The target is an acyl carrier protein from Streptomyces: MTDTADRTAPVTAEDIRDWLADRVAFYLEVSADSIPPDVKFVEMGLDSVYAMTMCGDIEDRFELEVEPTIAWDHPTVAALTAHLHDVLGRR

The starting design is a minibinder of 90 residues: SARRVRRRIVRKLRPFFRAFFEFYRRYRRRGDEEQVREVYRLAKRLIRRLMREAAENGDEELVDRLRELLRAVENEDIERALRIVRRIRR

Predicted complex (target, then binder):
Amino acid sequence: MTDTADRTAPVTAEDIRDWLADRVAFYLEVSADSIPPDVKFVEMGLDSVYAMTMCGDIEDRFELEVEPTIAWDHPTVAALTAHLHDVLGRR
Amino acid sequence: SARRVRRRIVRKLRPFFRAFFEFYRRYRRRGDEEQVREVYRLAKRLIRRLMREAAENGDEELVDRLRELLRAVENEDIERALRIVRRIRR
């Protein structure tokens, strides 16, 4: 896979997952490798302030509108990845 | 070090205020007063948290900047809030 394919191909679930883990790691100030995909954001210490900030990041990265509650409705990296991948596949 | 703490504060502040501005404008256009109040509440919560961190670090200049930012948000002066955020240096 090259950069050209990334610019012309649909965003993969793997790309979304890796990007989300990086964003969560940034707010929590930990390594992205340490982000468990099936642990709830709140259990990792991601609070409402950073949850809203992450929602803004999602809107910017994927050119979507999302509700700031999305991180509670899909409360893990894995769940949110699946949701975003489904949303992006329908548009 | 004091510089490391300041950089951490700025790295948290700027992405938050980009998100804040987008959600504030959207919910205000929709007339969603509950969500407008919520985004203001979160903004004030972050600023107070960062003010405490700056004060613990002895960074009085940053404390003063964050205090100005808190007042702008409390007065619902969004344009001033954005100007303050853009001027805060790492």

The site on the target has a largely nonpolar middle around V49, Y50 and M52, with F26 and Y27 to one side and P68 to the other. Around these lie the acidic residues E29, D47, D57, E59, D60, E65 and E67. The binder meets this surface with its first two helices.

Every structure and outcome here is computed, so predictions rather than assays settle each comparison. Each variant is made from the best design so far, called the reference, and judged against it.

## Variant 1: R26D

What happens when R26D reverses a charge on the binder's first helix? The variant ranks far worse. In the reference, R26 forms a salt bridge with target E59 and rests against target E65. Aspartate is shorter and negative, so it probably trades that attraction for repulsion, although the variant cannot be placed reliably on the target.

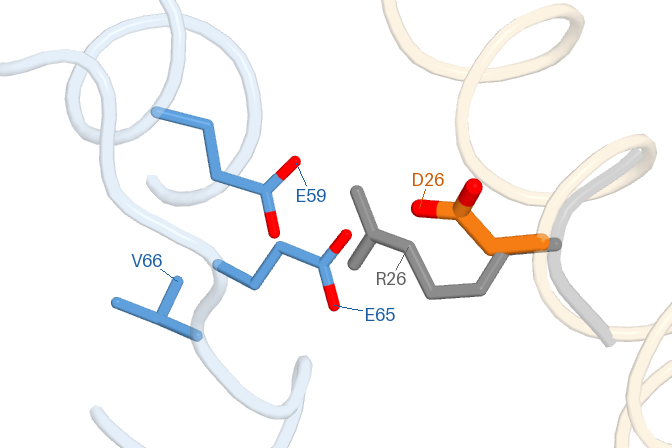
R26D is laid onto the earlier design's pose, with the old side chain in gray, the new one in orange and target E59, E65 and V66 in blue. Dashes in these pictures mark polar contacts in a single prediction; the text goes by what most predictions agree on, which may be fewer bonds.

## Variant 2: A19P

How does the first helix respond to A19P? Predicted binding is much weaker. Binder A19 only grazes target M52, T53 and G56, and the proline variant has no dependable binding pose. Proline lacks the backbone NH needed for a helical hydrogen bond, so it may distort the helix where it runs close to the target.

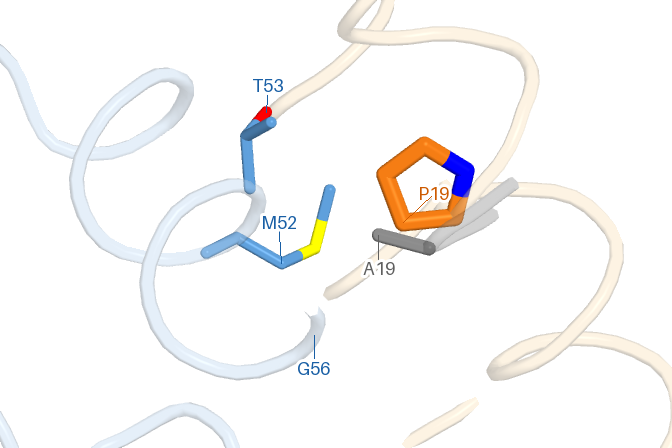
A19P is shown beside target M52, T53 and G56.

## Variant 3: F16Y

What does one added hydroxyl do in F16Y? It makes a far poorer predicted binder. The ring of F16, on the binder's first helix, lies against target V49 and M52, whereas the tyrosine variant's placement is uncertain. A likely cost is burying a polar group among side chains that offer it no good hydrogen bond.

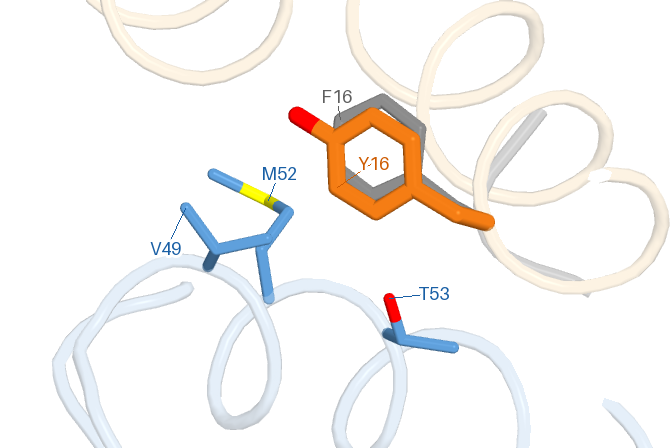
F16Y appears with target V49, M52 and T53.

## Variant 4: R49A

What follows when R49A trims a side chain on the binder's second helix? The modelled interaction gets weaker. R49 makes a salt bridge with target D47, which a methyl group cannot replace. Losing that pair is a plausible cause, though the new pose is too uncertain to interpret.

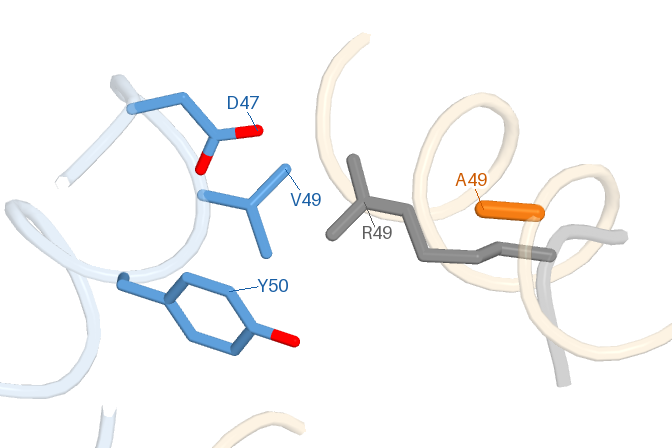
R49A is drawn with target D47, V49 and Y50.

## Variant 5: K12L

How does K12L, exchanging charge for hydrocarbon on the first helix, compare? It is predicted to bind much more tightly and becomes the reference. Binder K12 touches target Y50 and forms a salt bridge with target E29. Leucine gives up the bridge and nestles against target F26, Y27 and Y50, an aromatic cluster that seems to prefer a nonpolar partner.

Other changes may contribute. Binder R8 gains hydrogen bonds to target Y50 and the backbone of target Y27, and binder F20 reaches target M52, while binder F23 leaves target G56.

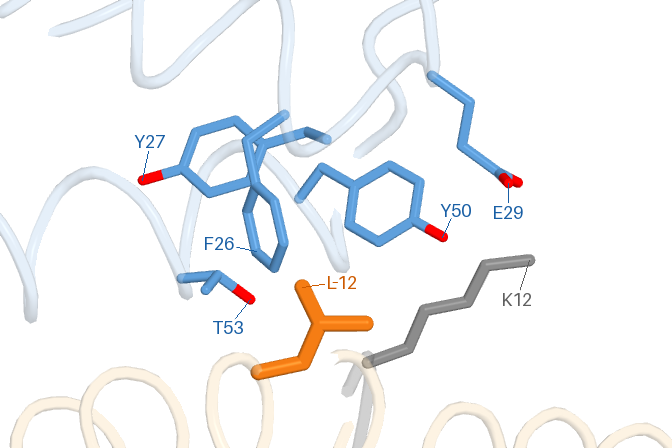
K12L is shown among target F26, Y27, E29, Y50 and T53.

## Variant 6: V39E

What is the effect of V39E, which puts an acid on the second helix? The design ranks far below the new reference. Binder V39 sits against target M52, and with glutamate there is no trustworthy pose. The charged group would probably have to shed water beside the methionine and get little in return.

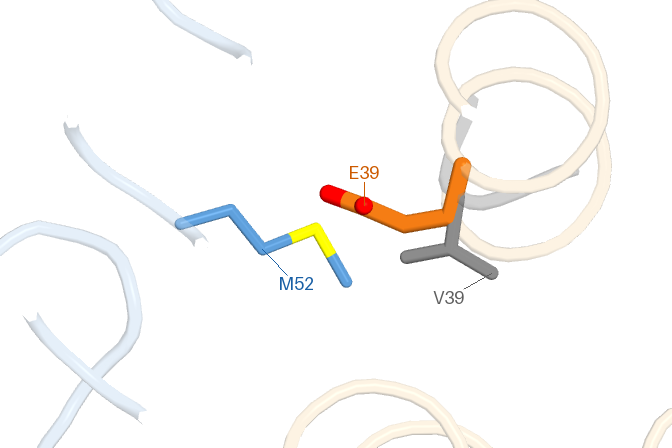
V39E is laid onto the earlier design's pose next to target M52.

## Variant 7: R49E

And if R49E gives binder position 49 a negative charge? This variant is predicted to bind more weakly. The salt bridge to target D47 disappears, and the glutamate merely brushes target Y50. Since alanine also ranks worse here, the simplest reading is that the positive charge facing D47 is useful.

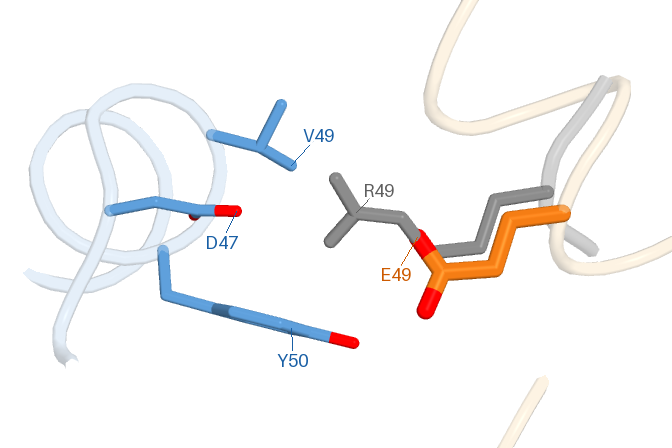
R49E appears beside target D47, V49 and Y50.

## Variant 8: R48V

Does the neighbouring arginine respond the same way in R48V? The ranking is essentially unchanged, and the edit is not kept. Neither arginine nor valine at binder position 48 makes a lasting contact with the target. Successive residues in a helix point about 100 degrees apart, so neighbours can have quite different roles.

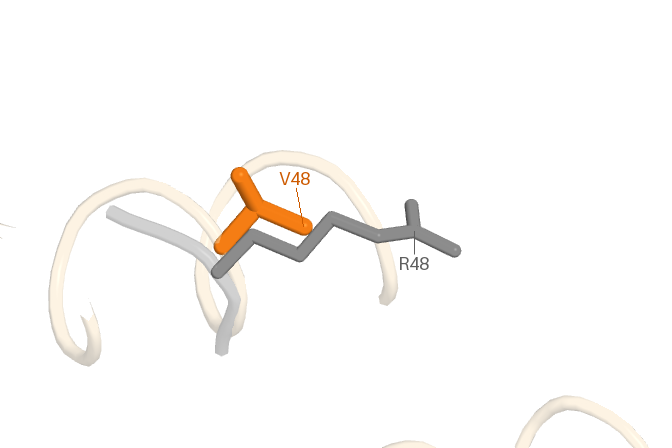
R48V is shown with no target residue near enough to draw.

## Variant 9: R11L

What comes of R11L on the first helix? The modelled interaction gets stronger, and the reference now carries R11L/K12L. Binder R11 leans on target F26 but holds its positive charge close to target R23. Leucine keeps the ring contact without the charge, which probably relieves repulsion. The gain comes even though binder F20 loses touch with target M52.

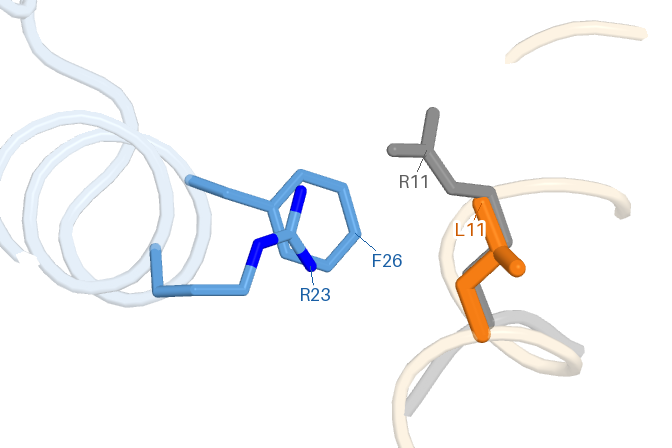
R11L is drawn with target R23 and F26.

## Variant 10: L46A

How does the design fare when L46A shortens a side chain on the second helix? It is a much poorer predicted binder. Alanine still touches target V49, as leucine does, but the pose shifts. Binder R8 loses its hydrogen bond to the backbone of target F26, binder L11 leaves that residue, and binder E22 approaches the like charge of target D60.

Binder F23 and R26 pick up contacts with target E59 and E65 respectively, evidently without making up the difference. The bulk of L46 may help seat the whole binder.

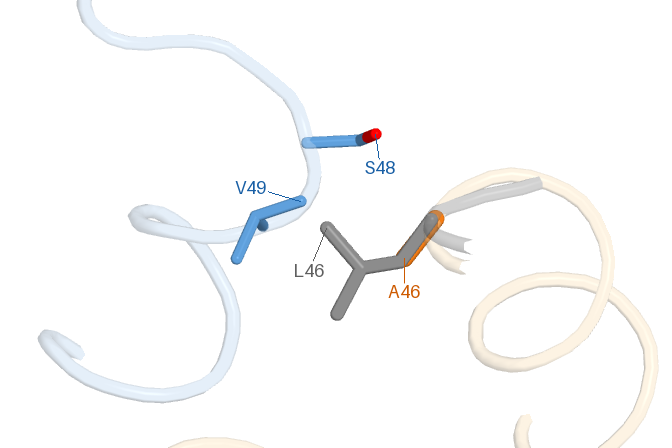
L46A is shown with target S48 and V49, the old binder laid onto the new pose.

## Variant 11: V39I

What does an extra carbon bring in V39I? Predicted binding stays about level, so the reference keeps valine. Both side chains meet target M52, and binder F20 regains its contact with that methionine. Taken with V39E, this suggests that nonpolar character matters more here than a small difference in size.

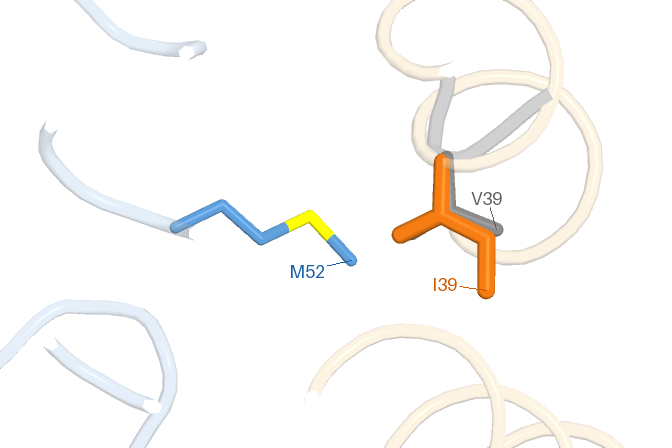
V39I appears next to target M52.

## Variant 12: R45I

Where does R45I, on the second helix, leave the design? It ranks better, making R11L/K12L/R45I the reference. Binder R45 lies against target V49 without forming a salt bridge to the target. Isoleucine keeps the contact and is plausibly a better match for a nonpolar valine. Binder F20 also returns to target M52, but the same return brings no clear gain in V39I.

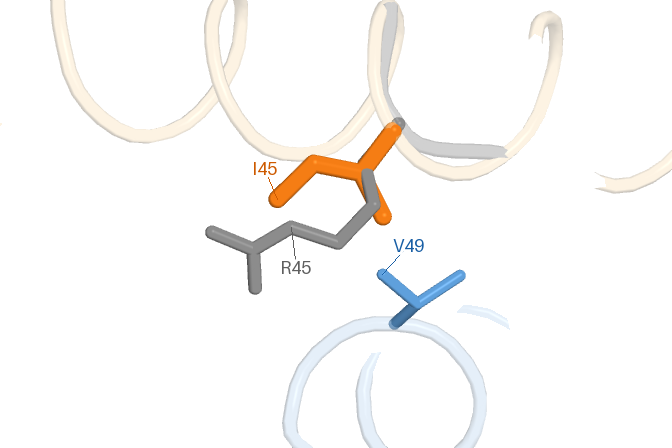
R45I is shown beside target V49.

## Variant 13: A19L

What happens when A19L places a larger side chain at binder position 19? The modelled interaction gets far weaker. In this reference, alanine rests on target M52, and leucine extends to target C55 and G56 as well. Binder F16, however, loses target T53, and binder R18 trades its packing against target G56 and E59 for a hydrogen bond to the G56 backbone.

Leucine may be crowding a close fit. Together with A19P, it points to a need for a small residue that suits a helix.

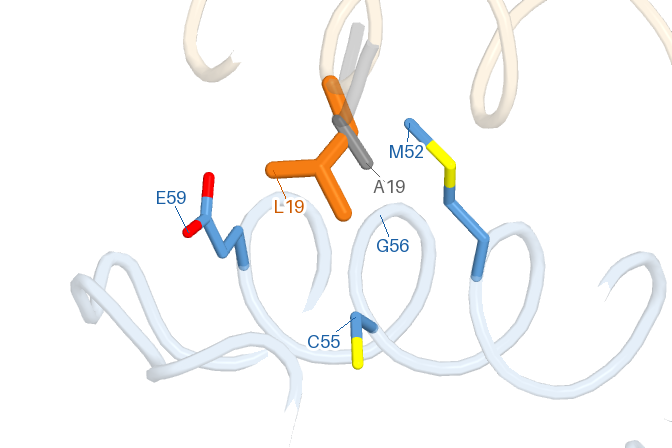
A19L is drawn with target M52, C55, G56 and E59.

## Variant 14: R8F

How does R8F, adding a ring near the target's aromatic cluster, turn out? Predicted binding is much weaker. Binder R8 forms a salt bridge with target E29 and hydrogen bonds with target Y50 and the backbone of target F26 and Y27. Phenylalanine preserves the packing against F26 and E29 but none of those polar links, which probably explains the drop. Farther along the first helix, binder P15 and R18 lose contacts, although binder R30 gains a salt bridge with target E67.

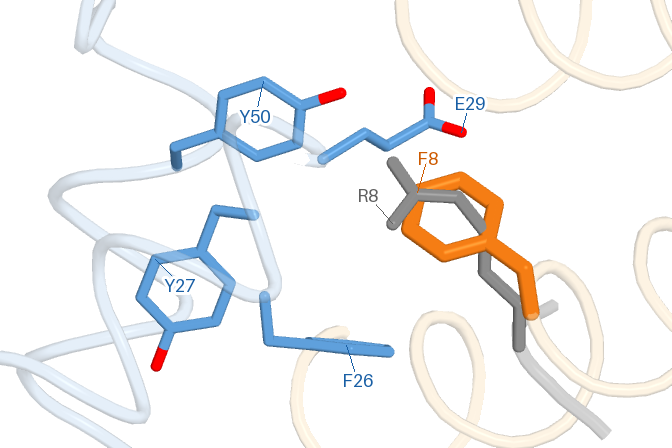
R8F appears with target F26, Y27, E29 and Y50.

## Variant 15: L42I

Does it matter where a side chain branches, as in L42I? The variant ranks far worse. L42, on the binder's second helix, touches target S48 and V49, and isoleucine keeps both while adding target M52. Elsewhere, binder R8 loses its hydrogen bond to the backbone of target F26, and binder R18 parts from target G56. These modest changes do not readily explain so large a drop.

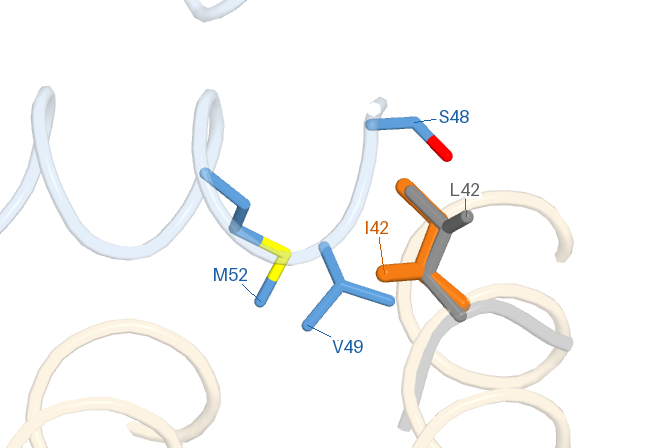
L42I is shown with target S48, V49 and M52.

## Variant 16: F23Y

What does a hydroxyl do farther along the first helix, in F23Y? The result is a poorer predicted binder. Tyrosine retains the ring's contacts with target M52, C55 and P68 and adds a hydrogen bond to the backbone of target V66. Binder R26 loses its own bond to that backbone, and binder Y27 comes off target P68. The hydroxyl therefore seems to displace existing interactions.

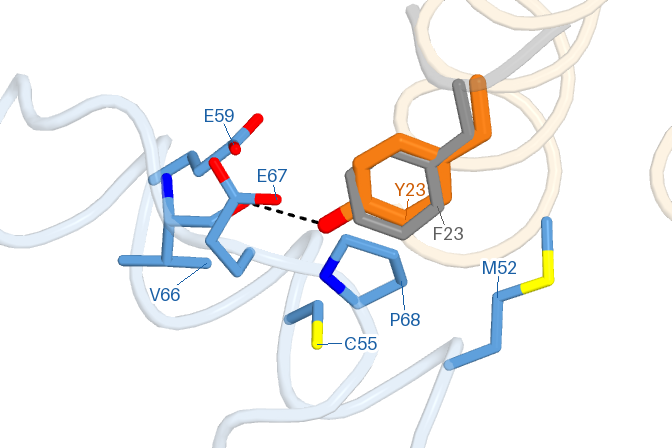
F23Y is drawn among target M52, C55, E59, V66, E67 and P68.

## Variant 17: L11M

How does the more flexible side chain of L11M compare? It ranks about the same, and leucine stays. Either residue at binder position 11 lies against target F26. This fits the idea that the earlier gain comes from having an uncharged partner for that ring, with some freedom in its shape.

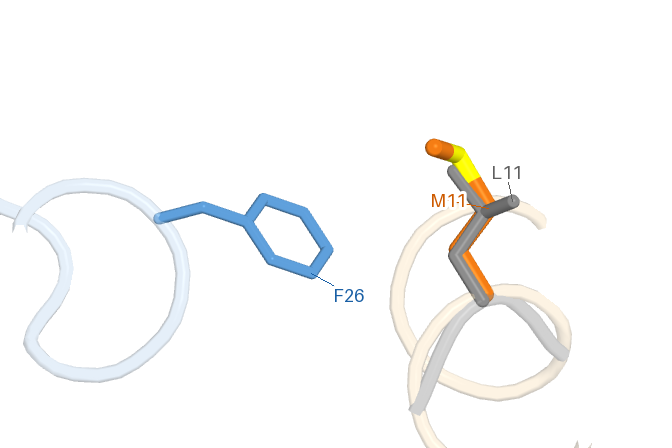
L11M appears beside target F26.

## Variant 18: R8Q

What if R8Q puts a polar but neutral residue at binder position 8? The variant is predicted to bind more weakly. Glutamine only skims target F26 and E29, without the arginine's salt bridge or hydrogen bonds. Binder P15 and F16 also lose contacts, while binder F23 and R26 gain some. Read alongside R8F, this suggests that arginine's reach, charge and hydrogen bonding work together.

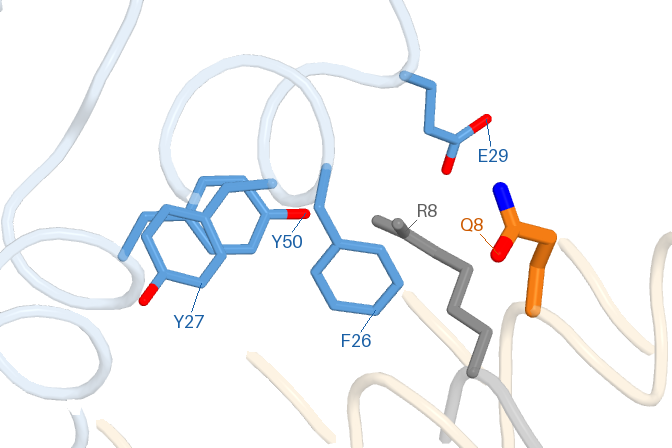
R8Q is shown with target F26, Y27, E29 and Y50.

## What the predictions favor

The best design carries R11L/K12L/R45I, ranks far better than the start and has a confidently predicted interface. Its sequence is: SARRVRRRIVLLLRPFFRAFFEFYRRYRRRGDEEQVREVYRLAKILIRRLMREAAENGDEELVDRLRELLRAVENEDIERALRIVRRIRR

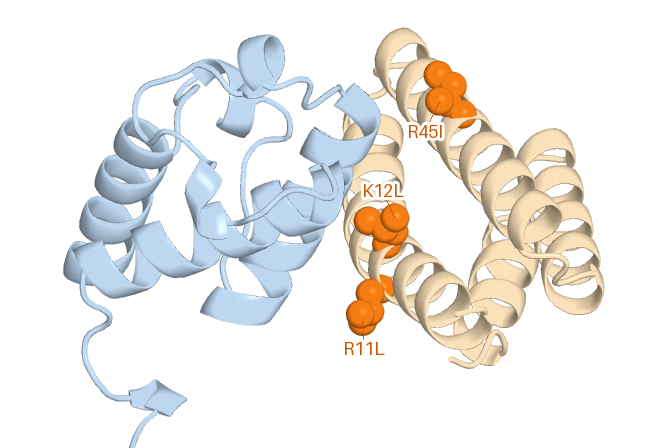
The whole final complex is shown with the target in pale blue, the binder in pale orange and the side chains of R11L/K12L/R45I as orange spheres.

The predictions favor nonpolar side chains over the target's nonpolar patches. Binder L12 covers target F26, Y27 and Y50, helped at F26 by leucine or methionine at binder position 11. Target V49 and M52 are covered by binder F16, F23, L42, I45 and L46, along with valine or isoleucine at position 39. Shape appears to count too, since alanine is preferred at binder position 19 and leucine at 42 and 46.

Around this core, the predictions favor arginine where it has an acidic partner: binder R8 with target E29, binder R49 with target D47, and binder R26 with target E59 at the start or E67 in the final design. They disfavor removing or reversing those charges, adding hydroxyls to binder F16 or F23, placing an acid at binder position 39, and putting proline or extra bulk at position 19.